Q: The target is a helix-turn-helix transcriptional regulator from Alphaproteobacteria: MVNQDDDLLRRNKKMPHPTDVHVGHRLREVRIMRGLTQTQLGERLGISFQQVQKYEKGTNRIGSSRLWDMCGILDVPVSFFFEGLGDEKADDEKISRRALQLAKELDRIADDDVKTNFLQLLKVYNTN

The starting minibinder is: MTLEESILVEYEAYVSLFAAALKNIVKAIKEGDEEQTEELVEAFNRYLRRFKRFIRRAQRALNQ

The two are predicted to dock like this:
Amino acid sequence: MVNQDDDLLRRNKKMPHPTDVHVGHRLREVRIMRGLTQTQLGERLGISFQQVQKYEKGTNRIGSSRLWDMCGILDVPVSFFFEGLGDEKADDEKISRRALQLAKELDRIADDDVKTNFLQLLKVYNTN
Amino acid sequence: MTLEESILVEYEAYVSLFAAALKNIVKAIKEGDEEQTEELVEAFNRYLRRFKRFIRRAQRALNQ
Repeated sequence: MVNQDDDLLRRNKKMPHPTDVHVGHRLREVRIMRGLTQTQLGERLGISFQQVQKYEKGTNRIGSSRLWDMCGILDVPVSFFFEGLGDEKADDEKISRRALQLAKELDRIADDDVKTNFLQLLKVYNTN
Repeated sequence: MTLEESILVEYEAYVSLFAAALKNIVKAIKEGDEEQTEELVEAFNRYLRRFKRFIRRAQRALNQ
């Protein structure tokens, strides 16, 4: 018996492709940042929340037209769903603590000033 | 679309996403939901790094 290529098993839709897993993780990240539940996103897309779960796990591939609809709903460009593809070197623990500290500091500032203060911090950081 | 208009559109996408994310991070902290807080902060950090790259690129393009 010729041992079939592992690609055949992946194309049987029981083995998620690593890229689909990555895109699914980015979908979850953008969705939670927008404050939408899986149910709310599903309602906007016309699908069940279980289908959204499968997209986010990468076990159900997101087609290009569906991805475009998600961009409109989540109000982000399509490139946001490919952020970090192939980049594995981030120190996530240190970065997470810095962002948590930043979020706590910004919580002490009036919401109306969040945009202005955020841009000033980035300008100072990048200039110096 | 002009270069400046394109930059503004992408800038507004980042700012809108960050404003929403920060509000939801604060909410998760106040609710004591540590797992959601860490997940939101990790997501925020990923797109913040992308935003910093975008800003540097936009500044170079506008200064030429």

A: All structures and outcomes here are computed predictions, not measurements.

Q: Would a binder with Ala20Ser, Asn24His and Tyr47Lys outcompete the starting design?

A: No, it is predicted to lose heavily. The original Tyr47 rests against the target's Val30, Met33 and Phe80, a greasy patch that probably suits charged lysine poorly. The variant cannot be placed reliably, however, and any of the substitutions could contribute.

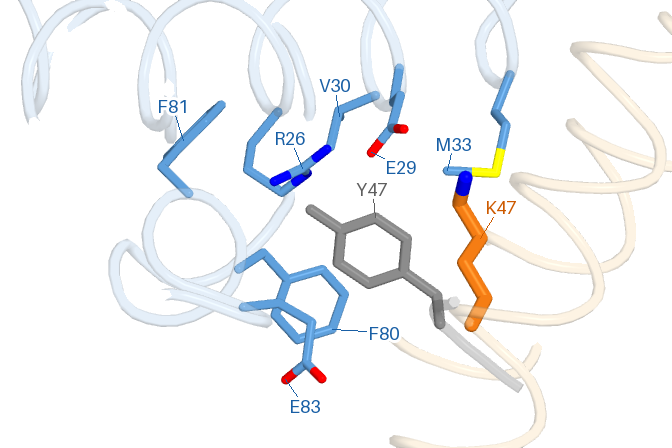
Tyr47Lys, old side chain gray and new orange, overlaid on the earlier pose near target Val30, Met33 and Phe80 in blue. Here and below, any dashes link polar atoms that lie close in one sampled model; the text goes by what most predictions agree on, which may be fewer bonds.

Q: Does Tyr14Leu with Phe18Ile outperform the starting design?

A: No, its predicted binding is far weaker, with no dependable placement. Binder Tyr14 and Phe18 originally meet target Phe80 and Phe118, respectively, and smaller aliphatic side chains may not replace that contact between rings.

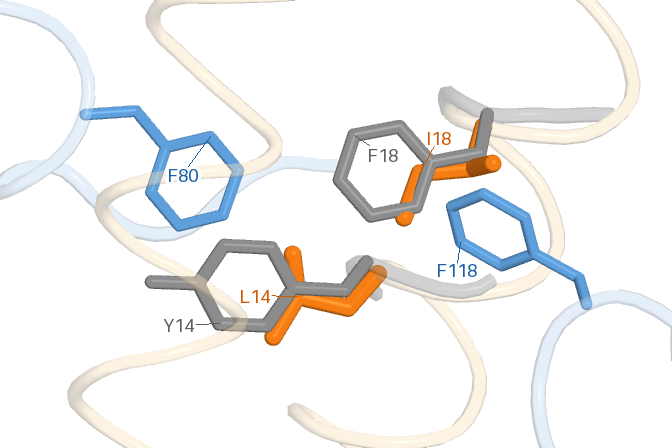
Tyr14Leu and Phe18Ile overlaid near target Phe80 and Phe118.

Q: Before I order Ser16Thr with Phe18Ile, does the pair hurt binding?

A: Yes, predicted binding suffers. Threonine keeps a hydrogen bond to target Arg34, but the backbone bond there disappears. Isoleucine loses target Phe118 and only grazes Met33, and the binder sits differently.

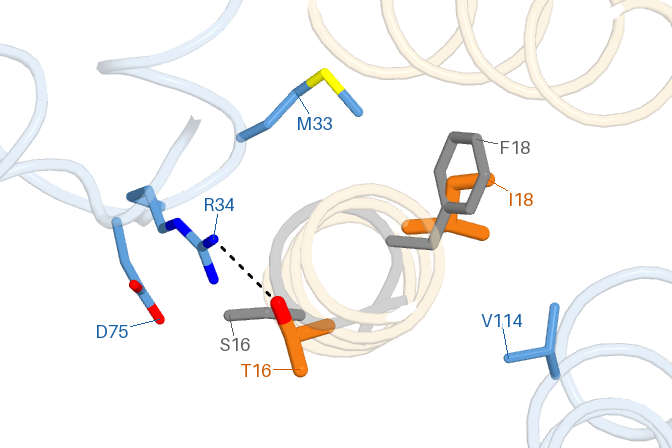
Ser16Thr and Phe18Ile beside target Met33 and Arg34.

Q: Is binding gained or reduced with Leu17Phe, Lys30Tyr and Phe44Leu?

A: Greatly reduced in the prediction, with no trustworthy arrangement. Binder Leu17 normally nestles among target Met33, Arg34, Val76 and Phe80, where a ring may be too bulky. Binder Phe44 meets target Phe118, so its replacement could also matter, whereas Lys30 only brushes target Asp107.

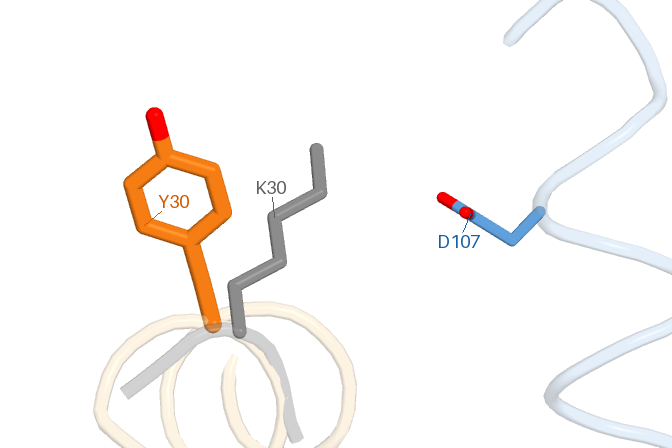
Lys30Tyr overlaid near target Asp107.

Q: How would you describe the impact of Tyr14Ile with Phe44Leu?

A: Strongly negative, as modelled. Isoleucine still reaches target Phe80, but leucine gives up target Phe118 and hardly reaches Met33. The binder shifts, and its Tyr47 loses a hydrogen bond to the target backbone.

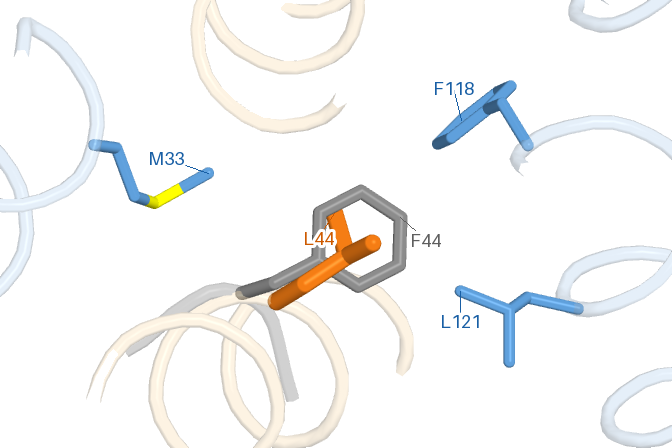
Phe44Leu with target Met33, Phe118 and Leu121.

Q: Would Ala19Ser with Asn24His outcompete the starting design?

A: Yes, it is predicted to, and it becomes the working design. Histidine keeps the hydrogen bond to target Met33's backbone and adds contact with Arg34 and Gly35, plausibly through its broader ring. Binder Ser19, like the alanine, has no lasting partner. As the binder shifts, its Arg50 pairs with target Glu29 and its Arg46 escapes the like charge of target Arg26.

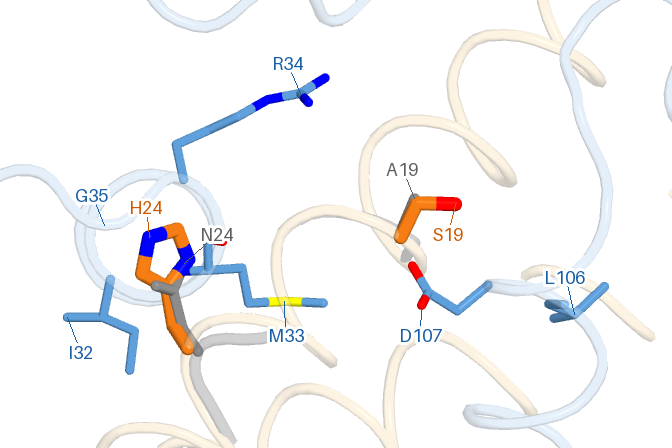
Asn24His and Ala19Ser with target Met33, Arg34, Gly35 and Leu106.

Q: Does adding Gln36Arg and Asn63Ser outperform the working design?

A: Yes, it is computed to bind better, and both carry forward. Neither original residue holds the target steadily, and afterwards the arginine merely skims target Gly35, so the contacts leave the gain unexplained.

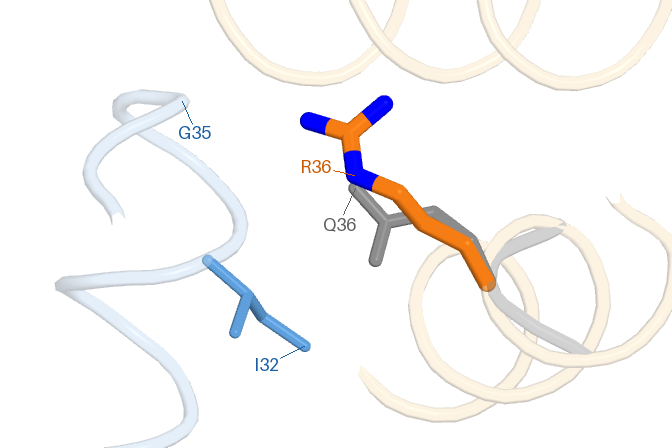
Gln36Arg near target Ile32 and Gly35.

Q: Would Glu10Ile, Ala20Ser and Tyr47Met hurt binding?

A: No, they are predicted to help, and all join the working design. Isoleucine replaces a charge beside target Phe80 and also reaches Ser79, probably a better match for that aromatic surface. Serine turns a faint contact into a hydrogen bond with target Met33's backbone, while methionine keeps tyrosine's contacts with target Glu29, Met33 and Phe80. In the shifted pose, binder Tyr14 gains hydrogen bonds to target Arg26 and Glu83, though binder Arg53 loses its salt bridge to that glutamate. No substitution can be credited alone.

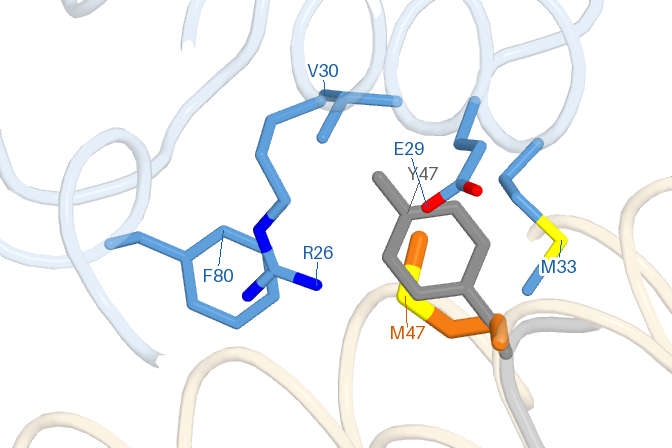
Tyr47Met among target Glu29, Met33 and Phe80.

Q: Is binding gained or reduced with Glu12Lys and Phe18Leu?

A: Reduced, by prediction. Binder Glu12 lies against target Lys115, and the new lysine loses that contact, perhaps through repulsion. Leucine keeps target Met33 but trades Leu106 for Phe118.

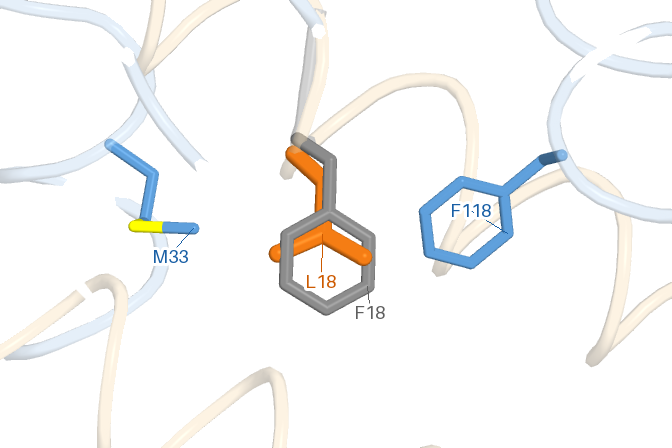
Phe18Leu with target Met33 and Phe118.

Q: What impact do Arg53Lys and Arg56Met have?

A: Negligible, in the model, so the working design stays. Binder position 53 swaps a salt bridge with target Asp87 for contact with Ala90, while methionine newly reaches target Ile95 and Arg98. Loss and gain may cancel.

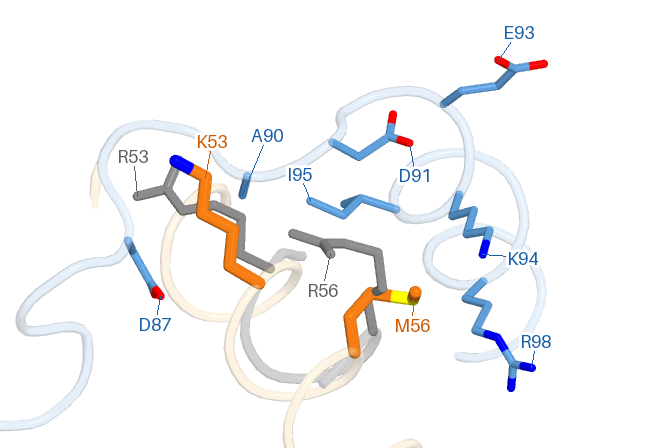
Arg53Lys and Arg56Met near target Asp87, Ala90, Ile95 and Arg98.

Q: Would Tyr11Trp with Phe18Asn outcompete the working design?

A: No, it is expected to lose. Tryptophan drops tyrosine's contact with target Phe118. Small, polar asparagine loses target Leu106 and scarcely meets Met33, probably leaving hydrophobic surface uncovered.

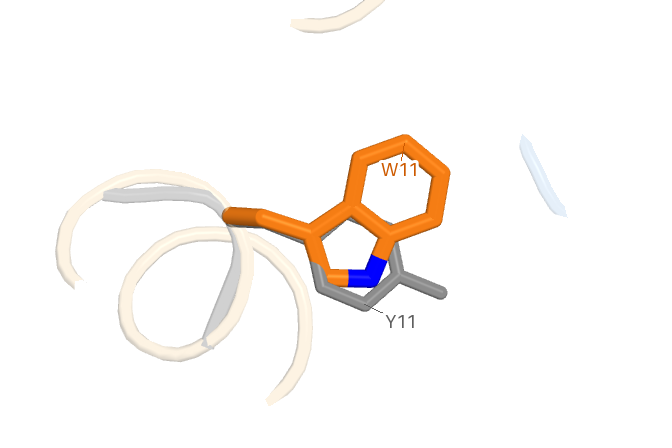
Tyr11Trp, with no target residue close enough to draw.

Q: Does Ile10Trp with Tyr14Thr outperform the working design?

A: No, it falls far behind in predicted binding. Tryptophan contacts target Phe80 and Glu83, but threonine loses tyrosine's hydrogen bonds to target Arg26 and Glu83 and most of its contact with Phe80. A hydroxyl on so short a side chain apparently lacks the reach.

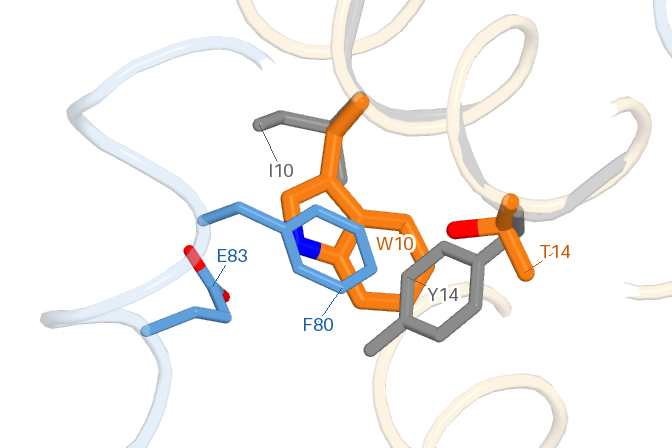
Ile10Trp and Tyr14Thr beside target Phe80 and Glu83.

Q: Before I order Ser19Glu with Ala43Val, do they hurt binding?

A: No, they are predicted to be essentially neutral, and are not kept. Valine extends alanine's contact with target Ile32 to Glu29 and Met33 without evident benefit. Binder position 19 stays peripheral, brushing target Leu119 instead of Ala110.

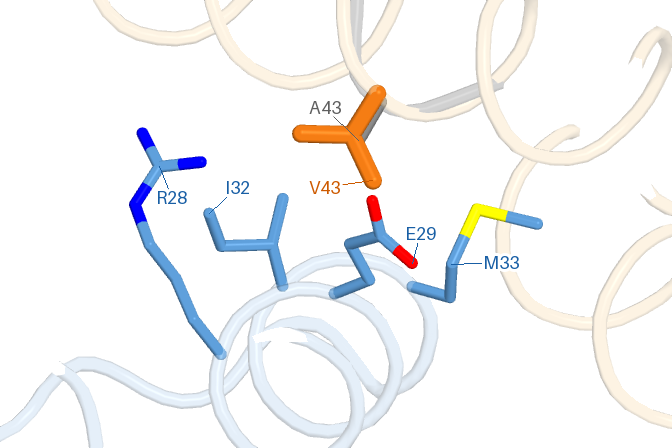
Ala43Val near target Glu29, Ile32 and Met33.

Q: Is binding gained or reduced with Met47Ile and Ser63Phe?

A: Sharply reduced, as computed. Isoleucine retains target Glu29 and Met33 but misses Phe80, which the longer methionine and tyrosine both reach. Binder Arg53 also loses its salt bridge to target Asp87, and the new phenylalanine only grazes target Leu122.

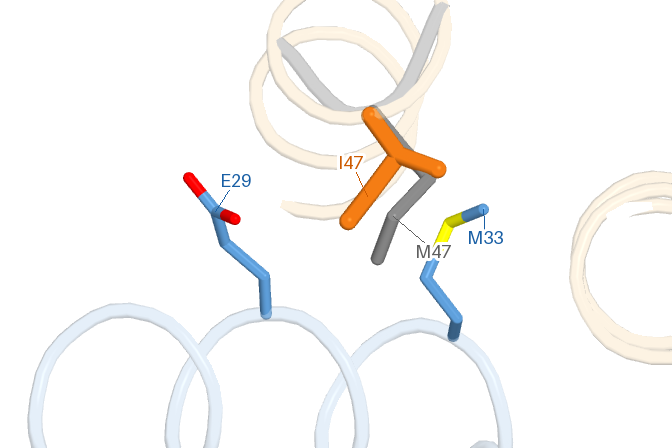
Met47Ile beside target Glu29 and Met33.

Q: How would you describe the impact of Ser16Tyr with Leu17Phe?

A: Very negative in the prediction, which finds no convincing placement. Binder Ser16 normally hydrogen-bonds to target Arg34, and its neighbour Leu17 fits among target Val30, Met33, Arg34, Val76 and Phe80. Rings probably overcrowd this site.

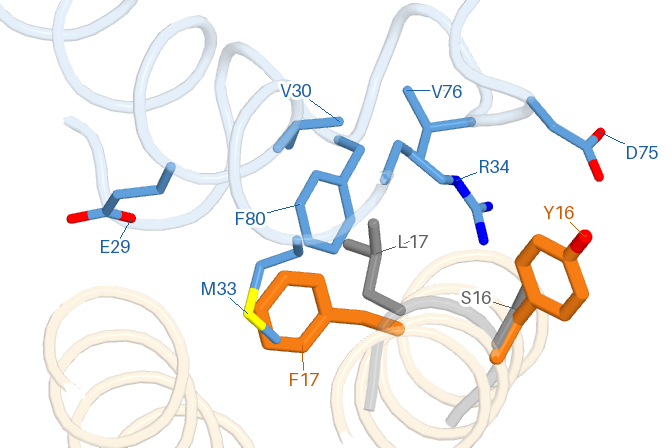
Leu17Phe and Ser16Tyr overlaid near target Met33, Arg34, Val76 and Phe80.

Q: Would Phe51Val with Arg60Asn outcompete the working design?

A: Plausibly not; they are modelled as evenly matched, so nothing carries forward. Neither position engages the target consistently, before or after.

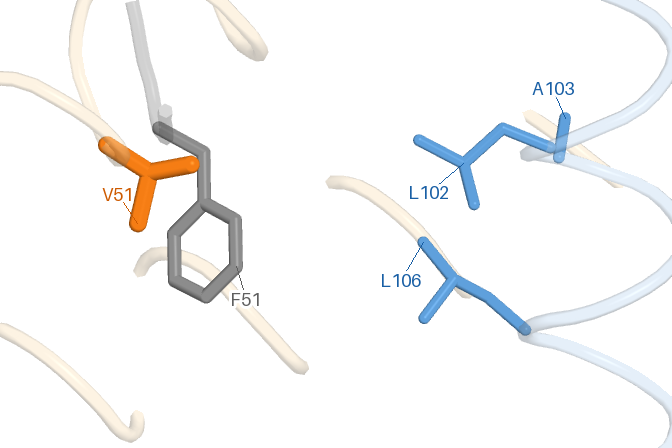
Phe51Val with target Leu102, Ala103 and Leu106.

Q: Does Ser19Asp with Arg60Asp outperform the working design?

A: No, they are predicted to perform alike, and the working design stands. Neither aspartate finds a steady partner, which may be why the added negative charge is tolerated.

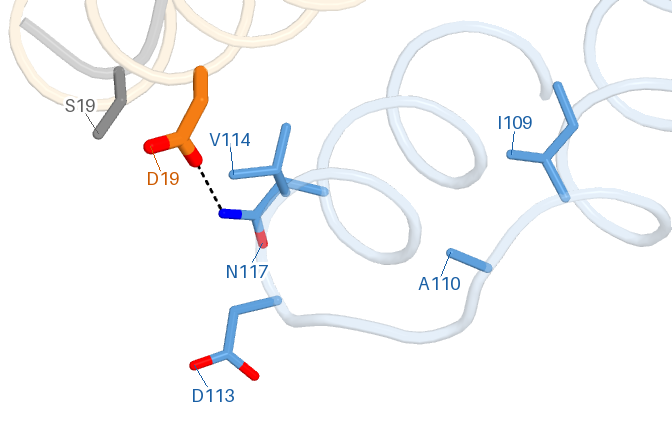
Ser19Asp near target Ala110, Asp113 and Val114.

Q: Do Ser20Glu and Ala21Leu hurt binding?

A: Yes, predicted binding suffers badly. Glutamate gains a salt bridge to target Arg34, but both positions lose their hydrogen bonds to target Met33's backbone. Binder Glu39, Leu40 and Ala43 also come away from target Ile32, suggesting that the larger side chains prevent a close approach.

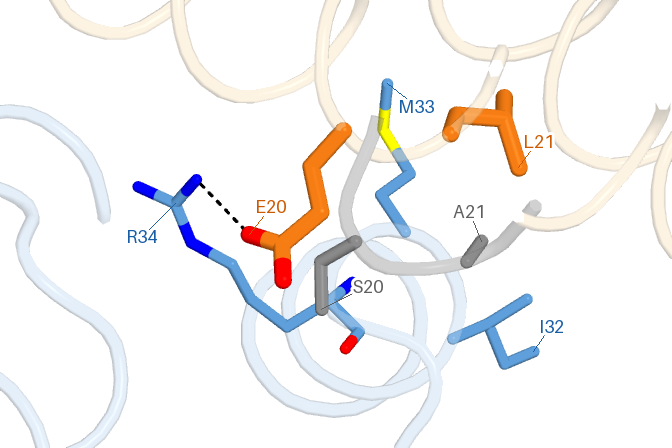
Ser20Glu and Ala21Leu beside target Ile32, Met33 and Arg34.

Q: Which design comes out best overall?

A: The one carrying Glu10Ile, Ala19Ser, Ala20Ser, Asn24His, Gln36Arg, Tyr47Met and Asn63Ser. Its interface is confidently modelled, and it is predicted to bind far better than the start: MTLEESILVIYEAYVSLFSSALKHIVKAIKEGDEERTEELVEAFNRMLRRFKRFIRRAQRALSQ

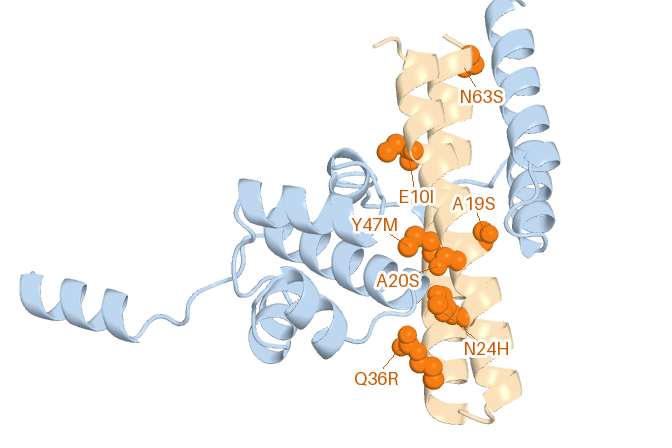
The final complex, target pale blue and binder pale orange, with substituted side chains as orange spheres.

Q: What does this target want from a binder?

A: The predictions favor hydrophobic cover over target Met33 and Phe80, edged with hydrogen bonds. On the binder's first helix, that means leucine at 17, phenylalanine at 18, isoleucine at 10, and tyrosine at 14 to reach target Arg26 and Glu83. Small binder residues Ser16, Ser20 and Ala21 hydrogen-bond to target Met33 or Arg34, with the binder's His24 alongside.

On the second helix, they favor a long, uncharged side chain such as methionine at 47. Binder Leu40 and Ala43 cover target Ile32, while binder Glu39, Arg50, Arg53 and Arg57 form salt bridges around the core. Binder positions 19, 51 and 60 tolerate the changes tried.

The predictions disfavor bulk at binder positions 16, 17, 20 and 21, lysine or isoleucine at 47, and losing the rings at 14, 18 and perhaps 44. Because the substitutions come in groups, each of these preferences remains an inference.